The target is a TfoX/Sxy family protein from Actinomycetes.

Target sequence: MAYDEDVADRIREALSGEVVREQRMFGGLSFMVHEKMVAALNGDRVLLRCAAERAEELIEDEGADPAMMRGKEMAKGWIEVDLSRFGSAEDTGFWITAALDHNRAVTGN

Starting nanobody (VHH) binder, numbered sequentially along the chain: DVQLQASGGGSVQAGGSLRLSCVASQNISIFKQLGWYRQVPGSQRERVALILKKKIEYAGSVEGRFTISRDNAKNSIYLQMNNLKPEDSAVYYCRAYDGQLYWGQGTQVTVSS

Structure prediction before any mutation:
Amino acid sequence: MAYDEDVADRIREALSGEVVREQRMFGGLSFMVHEKMVAALNGDRVLLRCAAERAEELIEDEGADPAMMRGKEMAKGWIEVDLSRFGSAEDTGFWITAALDHNRAVTGN
Amino acid sequence: DVQLQASGGGSVQAGGSLRLSCVASQNISIFKQLGWYRQVPGSQRERVALILKKKIEYAGSVEGRFTISRDNAKNSIYLQMNNLKPEDSAVYYCRAYDGQLYWGQGTQVTVSS
């Protein structure tokens, strides 16, 4: 129930243009923008909330996983991505942008 | 409504090989993802190998030793596991995704020193 501090820092950098509230959650760290989750870092996985259509593209083309909770699929738009995909600022920015695009659409920003 | 049946697990000494098979109840050409995952007790399932439309991805720990493949005519996917190590011991699950996730029953792989 720990999270990778280096990946957390890269996510912070990718979100540097936003007002971000970090929230410790059950063994992980969530990043909230406009009071909605953009990303959550837990163990070796990163949970992202994207538009449903974008999430399907990322699953099909980039190998994201549909997000799971207690053995069941979460709602469409939630994906999980292996921590190794957050190894650079460029790669982190790619994933975070997908989540930020959805965040802006649903929050009116 | 899609069933996946995995088989081919067993016990093998380090350095050995095994081939896992997974048969689907439906045409596998429709899936956006086809893959193998594994789980050790007390840990979450981890990705081993994944077939996407334009590429195949492997976990770094198995790259060069494992090969995922498919046979659409037999509605099957396979995992060829070569140069097995004790740390490869796990329950292996096949998985398919077409907008919904489908998991096979696990097959145990045990690699002894």
């Amino acid at each position: 129930m720990a999270y990778d501090e280096d990946v957390a820092d890269r996510i912070r950098e990718a979100l540097s243009g936003e007002v971000v509230r970090e929230q410790r959650m059950f063994g992980g760290l969530s990043f909230m923008v406009h009071e909605k989750m953009v990303a959550a870092l837990n163990g070796d996985r990163v949970l992202l909330r994207c538009a449903a259509e974008r999430a399907e593209e990322l699953i099909e083309d980039e190998g994201a996983d549909p997000a799971m909770m207690r053995g069941k699929e979460m709602a469409k738009g939630w994906i999980e991505v292996d921590l190794s995909r957050f190894g650079s600022a460029e790669d982190t920015g790619f994933w975070i942008t997908a989540a930020l695009d959805h965040n802006r659409a649903v929050t009116g920003n | 409504d899609v069933q996946l049946q995995a088989s081919g697990g067993g016990s093998v000494q380090a350095g050995g090989s095994l081939r896992l098979s997974c048969v689907a109840s439906q045409n596998i050409s429709i899936f956006k993802q086809l893959g193998w995952y594994r789980q050790v007790p007390g840990s979450q399932r981890e990705r081993v190998a994944l077939i996407l439309k334009k590429k195949i991805e492997y976990a770094g720990s198995v790259e060069g030793r494992f090969t995922i493949s498919r046979d659409n005519a037999k509605n099957s996917i396979y995992l060829q596991m070569n140069n097995l190590k004790p740390e490869d011991s796990a329950v292996y699950y096949c998985r398919a995704y077409d907008g919904q996730l489908y998991w096979g029953q696990g097959t145990q792989v045990t690699v002894s020193s």

All structures and outcomes here come from computational prediction, and none was measured.

## Step 1: Positions 55 and 97

Q: What does Lys55→Val + Tyr97→Leu do to the starting binder, the initial baseline?

A: It is predicted to weaken binding, so the baseline stays. In CDR2, Val55 loses lysine's salt bridge to target Glu62. In CDR3, Tyr97 hydrogen-bonds to target Glu56 and Lys76 and rests against Glu56, Ile59 and Pro66. Leucine, shorter and without a hydroxyl, keeps only Pro66, and the binder shifts.

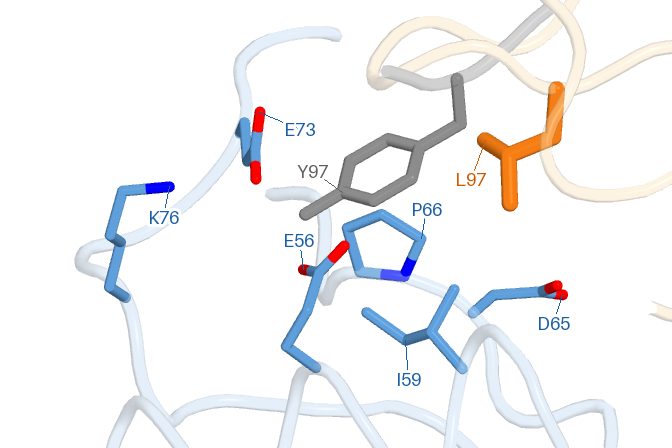
Tyr97→Leu, with the old side chain gray, the new one orange, and target residues including Glu56, Ile59 and Pro66 blue. Here and below, any dashes link polar atoms that lie close in one sampled model; some don't hold up in repeat predictions, and the text doesn't count them.

## Step 2: Positions 50 and 101

Q: How do the polar replacements Leu50→Gln + Leu101→Asn fare?

A: They are expected to hurt badly and are dropped. Binder Leu50 lies against target Gly63, and binder Leu101 against target Pro66, Met68 and Glu73. The variant cannot be placed reliably, perhaps because amides are poor substitutes for these nonpolar surfaces.

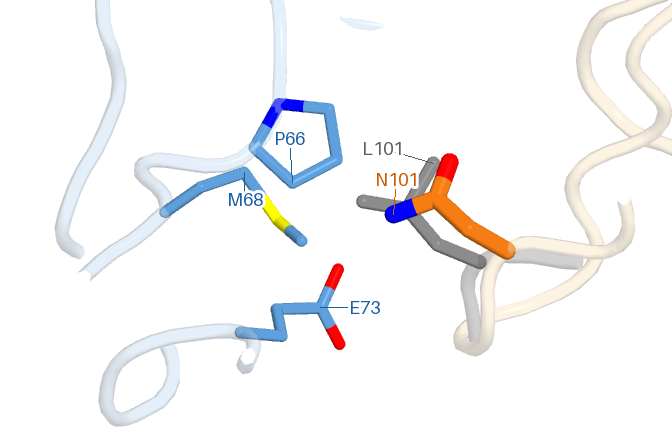
Leu101→Asn beside target Pro66, Met68 and Glu73.

## Step 3: Positions 52 and 97

Q: What follows from Leu52→Ile + Tyr97→Phe?

A: Predicted binding is greatly reduced, and the baseline stands. Isoleucine moves the branch point of a side chain touching target Gly63, while phenylalanine lacks tyrosine's hydrogen-bonding hydroxyl. No dependable complex emerges, and either change could be responsible.

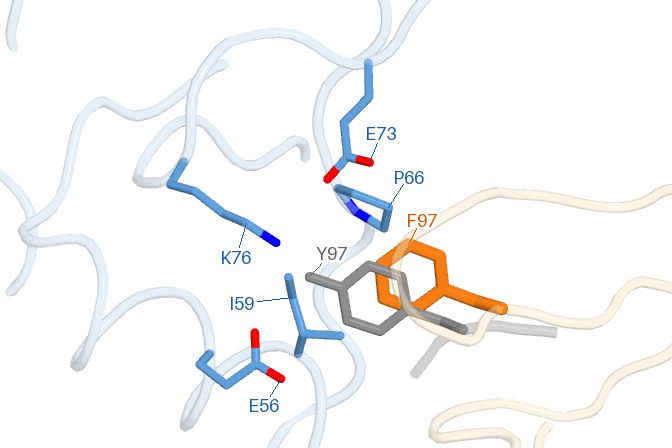
Tyr97→Phe near target Glu56, Pro66 and Lys76.

## Step 4: Positions 97 and 101

Q: How does CDR3 respond to Tyr97→Arg + Leu101→Phe?

A: The pair is predicted to be strongly deleterious and is discarded. Both original side chains lean on target Pro66. Arginine could in principle pair with target Glu56, but it gives up the aromatic ring, and phenylalanine needs more room than leucine. With the binder's placement uncertain, poor fit is only a guess.

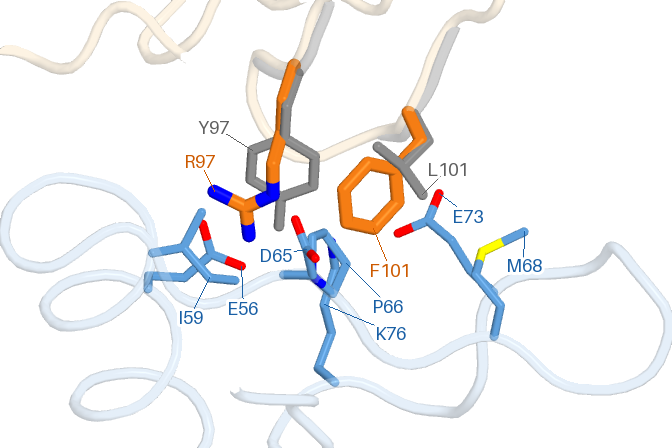
Tyr97→Arg + Leu101→Phe laid onto the baseline pose, near target Glu56, Pro66 and Met68.

## Step 5: Positions 52 and 101

Q: What happens when Leu52→His + Leu101→Tyr introduces rings?

A: Predicted binding falls sharply, so both leucines stay. Their contacts, at target Gly63 and around target Met68 respectively, may not suit rings bearing polar groups, although there is no trustworthy structure to check.

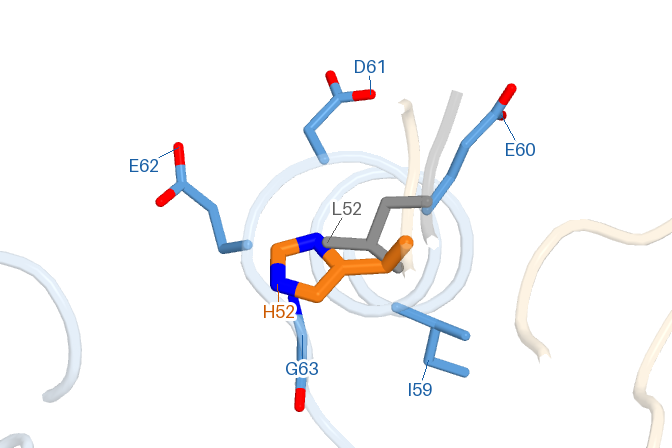
Leu52→His beside target Ile59 through Gly63.

## Step 6: Positions 52 and 55

Q: What is the effect of Leu52→Phe + Lys55→Leu?

A: It is predicted to strengthen binding and becomes the baseline. Where Leu52 meets only target Gly63, Phe52 covers Asp61, Glu62 and Gly63, suggesting that a flat ring suits this helix end. Leu55 gives up the salt bridge to target Glu62 and finds no lasting partner.

Elsewhere, binder Lys53 switches its salt bridge from target Glu60 to Asp61, binder Tyr37 settles against target Asp65, and binder Tyr97 loses its hydrogen bond to target Lys76. The broader ring contact is a plausible cause, but neither replacement is tested alone.

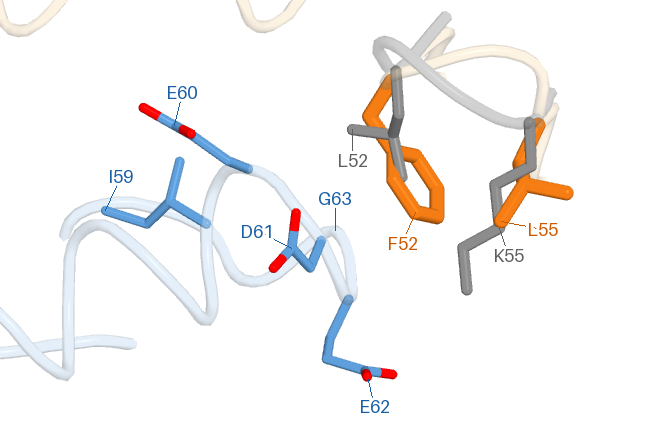
Leu52→Phe + Lys55→Leu beside target Asp61, Glu62 and Gly63.

## Step 7: Positions 50 and 52

Q: How does Leu50→Gln + Phe52→Pro compare with this baseline?

A: It is expected to hurt considerably and is not kept. Gln50 only grazes target Gly63 and Asp65, and Pro52 trades the ring's broad contact for a light brush with target Ile59, Glu60 and Gly63. Binder Lys54 takes over from Lys53 in pairing with target Asp61, apparently without making up for the lost packing.

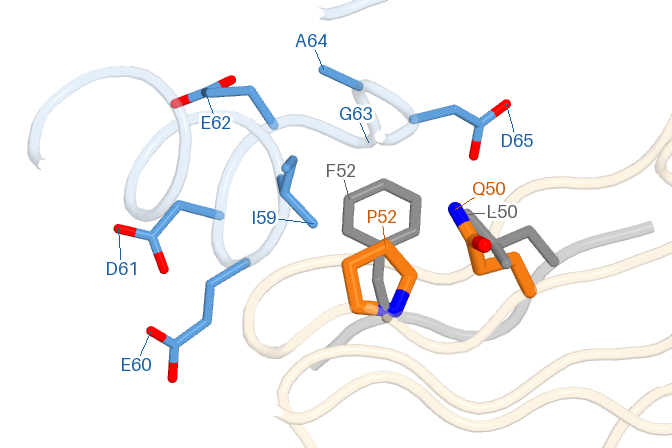
Leu50→Gln + Phe52→Pro along target Ile59 through Asp65.

## Step 8: Positions 54 and 57

Q: What comes of Lys54→Asp + Glu57→Asp?

A: Predicted binding is improved, and both replacements join Phe52 and Leu55 in the baseline. The contacts do not explain why: position 54 has no stable target partner before or after, and the shorter Asp57 loses a salt bridge to target Arg85. An effect on CDR2's shape or charge balance is possible.

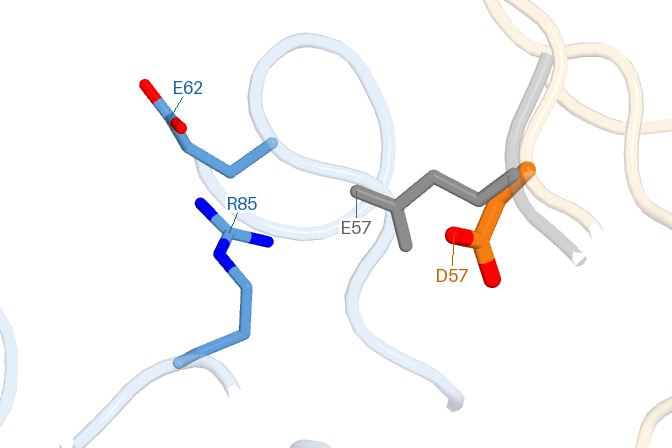
Glu57→Asp with target Glu62 and Arg85.

## Step 9: Positions 55 and 97

Q: Where does Leu55→Lys + Tyr97→Leu lead?

A: It is predicted to weaken binding greatly, leaving the baseline in place. The restored Lys55 only skims target Asp61 and Glu62, without its former salt bridge. Leu97 loses the hydrogen bond to target Glu56 and retains just a faint contact with Ile59. Binder Lys32 also leaves target Glu56 for Glu60.

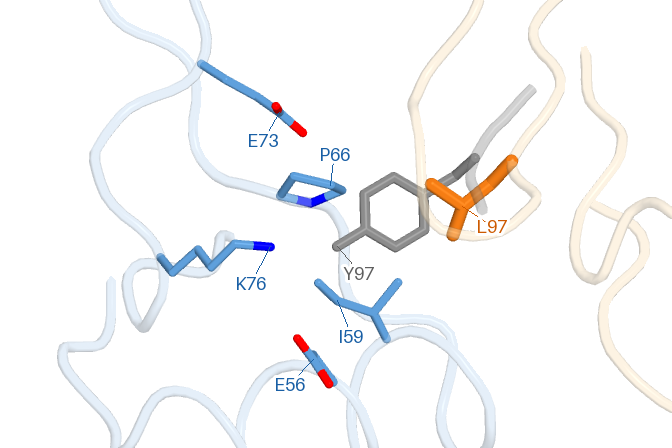
Tyr97→Leu among target Glu56, Ile59 and Pro66.

## Step 10: Positions 32 and 52

Q: What does Lys32→His + Phe52→Val do?

A: A strongly deleterious effect is predicted, so neither is retained. Histidine, shorter and mostly neutral, is unlikely to preserve the salt bridge from CDR1 to target Glu56, and valine offers less surface to the target's helix end. These are inferences, since the variant finds no convincing position.

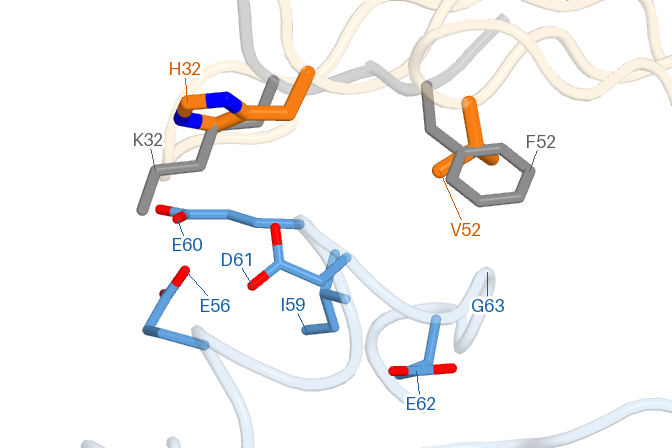
Lys32→His + Phe52→Val near target Glu56 and Asp61 through Gly63.

## Step 11: Positions 50 and 52

Q: How does the binder fare with Leu50→Thr + Phe52→Pro?

A: Predicted binding is much reduced, and the baseline holds. Thr50 loses leucine's already faint contact with target Gly63, and Pro52 sits against target Glu60 instead of spanning Asp61 through Gly63. Binder Arg47 and Lys53 also lose their links to target Gly63 and Asp61, respectively. New salt bridges to target Asp82 and Arg85 do not appear to compensate.

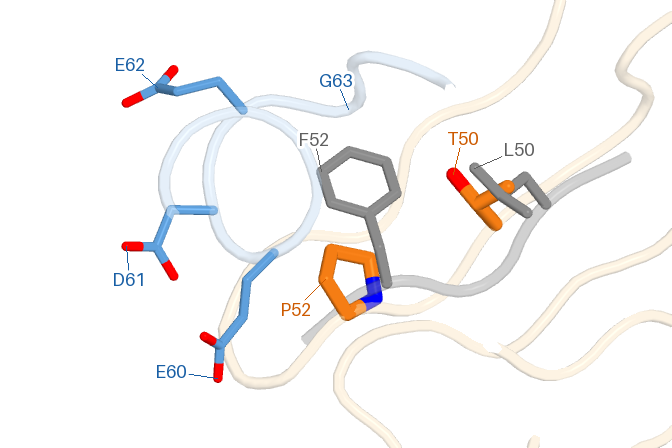
Leu50→Thr + Phe52→Pro beside target Glu60 through Gly63.

## Step 12: Positions 97 and 99

Q: What is predicted for Tyr97→Phe + Gly99→Glu?

A: The pair is expected to hurt severely and is set aside. Phe97 cannot supply tyrosine's hydrogen bond to target Glu56. Binder Gly99 bonds to target Lys76 through its backbone, and glutamate, despite its complementary charge, may disfavor the loop shape that glycine allows. The modelled complex is too uncertain to tell.

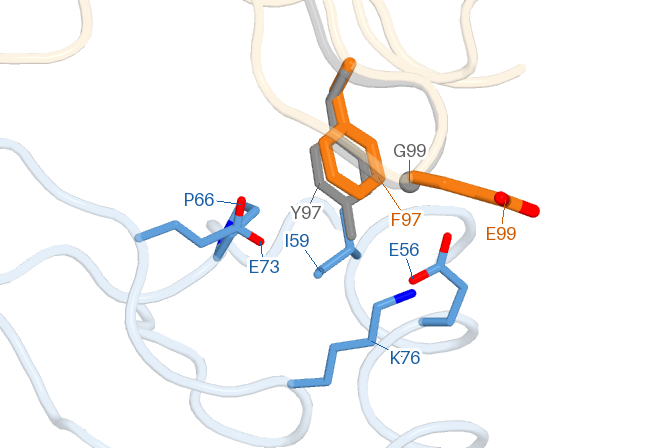
Tyr97→Phe + Gly99→Glu near target Glu56, Glu73 and Lys76.

## Step 13: Positions 50 and 52

Q: What about the larger side chains of Leu50→Phe + Phe52→Trp?

A: They are predicted to be highly deleterious and are not adopted. Both binder positions face target Gly63, so enlarging them together may crowd the helix end, though no reliable arrangement is available to show a clash.

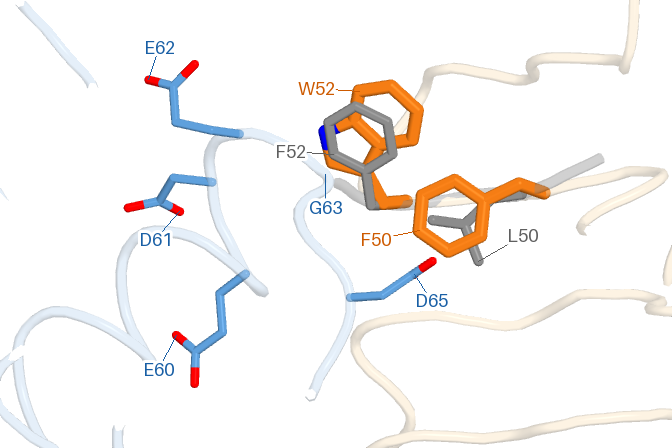
Leu50→Phe + Phe52→Trp around target Asp61, Gly63 and Asp65.

## Step 14: Positions 50 and 101

Q: What changes with Leu50→Asn + Leu101→Phe?

A: Predicted binding drops steeply, so the baseline is unchanged. Asn50 makes no lasting contact, and Phe101 keeps target Pro66 but exchanges Met68 and Glu73 for Ile59. The whole binder moves, breaking the salt bridge from its Lys32 to target Glu56. The ring may not fit where leucine does.

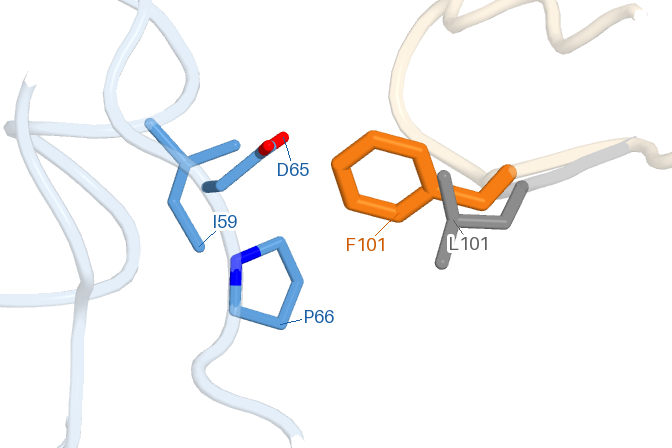
Leu101→Phe near target Ile59, Asp65 and Pro66, with the old binder laid onto the new pose.

## Step 15: Positions 50 and 97

Q: How does Leu50→Ala + Tyr97→His turn out?

A: It is predicted to weaken binding substantially and is dropped. Alanine removes bulk near target Gly63. Histidine can hydrogen-bond, but may be too short to reach target Glu56 while covering Ile59 and Pro66. The new contacts remain unresolved.

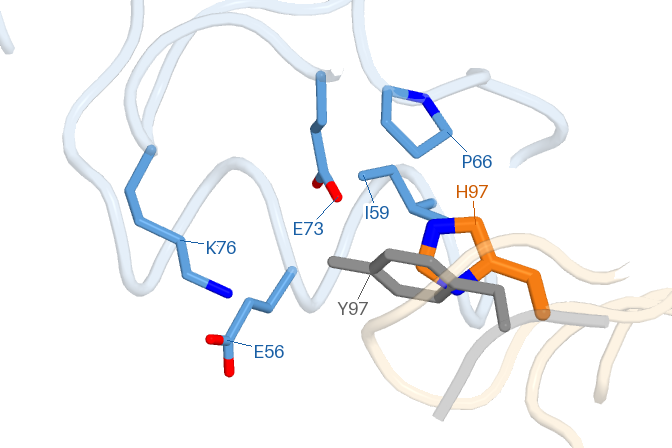
Tyr97→His facing target Glu56, Ile59 and Pro66.

## Step 16: Positions 52 and 53

Q: How does CDR2 respond to Phe52→Asp + Lys53→His?

A: These replacements are expected to hurt greatly, and neither is kept. The baseline presents a ring and a positive charge to the target's acidic Glu60, Asp61 and Glu62. Aspartate is probably repelled there, and histidine is a poor salt-bridge partner for target Asp61. No clear binding mode emerges.

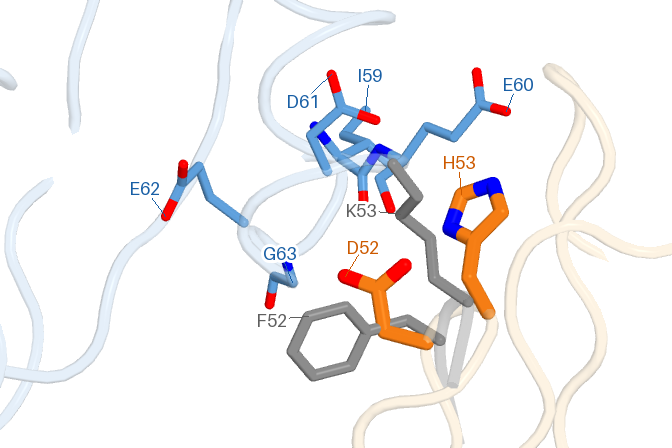
Phe52→Asp + Lys53→His laid onto the baseline pose, beside target Glu60, Asp61 and Glu62.

## Step 17: Positions 52 and 53

Q: What does Phe52→Ala + Lys53→Arg do at the same positions?

A: Predicted binding is reduced, and the baseline remains. Arg53 forms salt bridges with both target Glu60 and Asp61, plus a backbone hydrogen bond to Glu60. Ala52, however, makes only glancing contact with target Ile59 and Glu60. Losing the ring may outweigh the added polar contacts; arginine alone is untested.

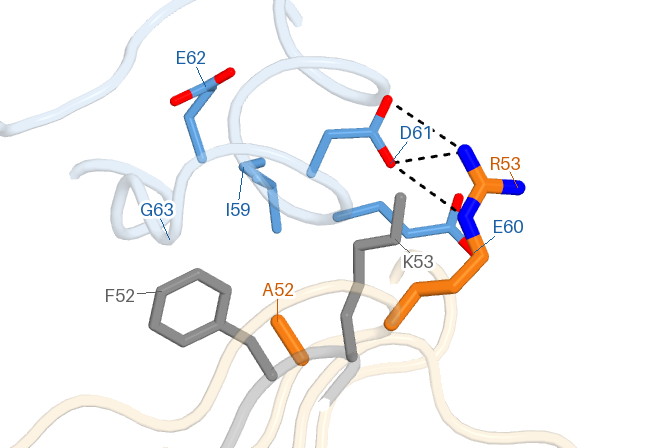
Phe52→Ala + Lys53→Arg along target Ile59 through Gly63.

## Step 18: Positions 50 and 100

Q: What results from Leu50→Arg + Gln100→Asn?

A: The combination is predicted to be very deleterious and is discarded. Arg50 gains a hydrogen bond to the target Gly63 backbone and a salt bridge to Asp65, but approaches the target's positive Arg85. Binder Arg47 loses its own bond to Gly63, so the binder's arginines may compete. Asn100, like the glutamine it replaces, hardly reaches the target.

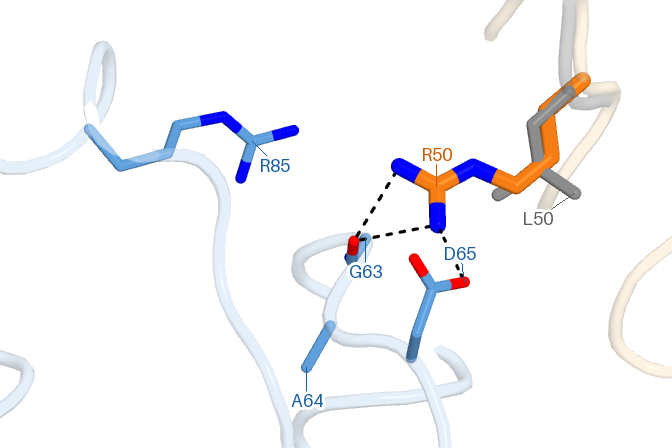
Leu50→Arg near target Gly63, Asp65 and Arg85.

## Step 19: Positions 52 and 101

Q: How does Phe52→Trp + Leu101→Ile compare with the baseline?

A: Predicted binding is far weaker, so the baseline stays. Trp52 still covers target Asp61 through Gly63 and adds a hydrogen bond to the Asp61 backbone, while Ile101 retains target Pro66, Met68 and Glu73. These contacts do not account for the decline.

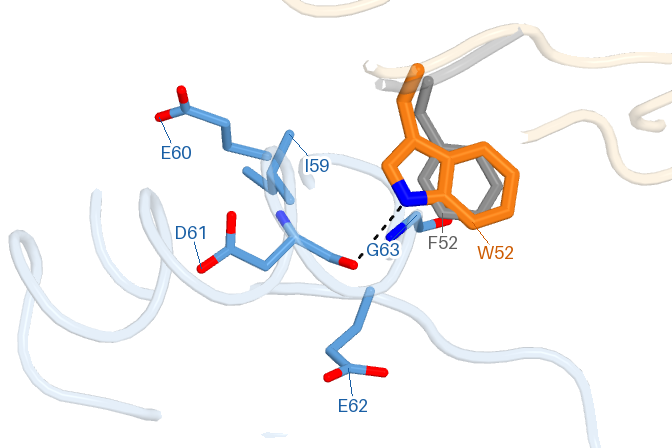
Phe52→Trp beside target Asp61, Glu62 and Gly63.

## The resulting design

The best design carries Leu52→Phe + Lys54→Asp + Lys55→Leu + Glu57→Asp, from steps 6 and 8. Its predicted binding is greatly improved over the start, and its interface is modelled with confidence.

Final sequence: DVQLQASGGGSVQAGGSLRLSCVASQNISIFKQLGWYRQVPGSQRERVALIFKDLIDYAGSVEGRFTISRDNAKNSIYLQMNNLKPEDSAVYYCRAYDGQLYWGQGTQVTVSS

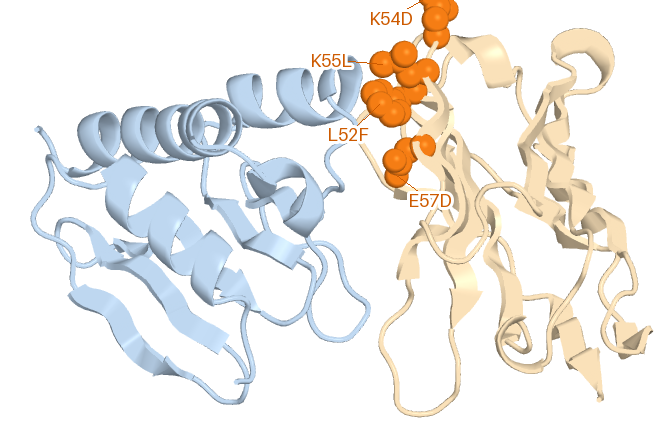
The final complex, with the target pale blue, the binder pale orange and side chains that differ from the start as orange spheres.

## What this target wants from a binder

In CDR2, the predictions favor phenylalanine at binder position 52, lying across target Asp61 through Gly63, beside a positive residue at 53 that pairs with target Asp61. Binder Asp54, Leu55 and Asp57 belong to the favored combination without making stable target contacts.

In CDR3, they favor Tyr97, whose ring covers target Ile59 and Pro66 and whose hydroxyl can bond to Glu56, along with Gly99 near target Lys76 and Leu101 against target Pro66, Met68 and Glu73.

Polar contacts complete the modelled interface. Binder Lys32 pairs with target Glu56, and binder Gln33 bonds to the backbone of target Ile59 and Ala64. Binder Tyr37, Arg47 and Arg95 converge on target Asp65. Of these, only Lys32 is ever varied, so their importance is mostly inferred from structure.

The predictions disfavor every tested variant that replaces binder Leu50, Phe52, Tyr97 or Leu101, even conservatively, although paired replacements leave individual blame uncertain. They argue against shrinking the aromatic side chains, placing an acid at binder position 52, or trading close packing for extra salt bridges.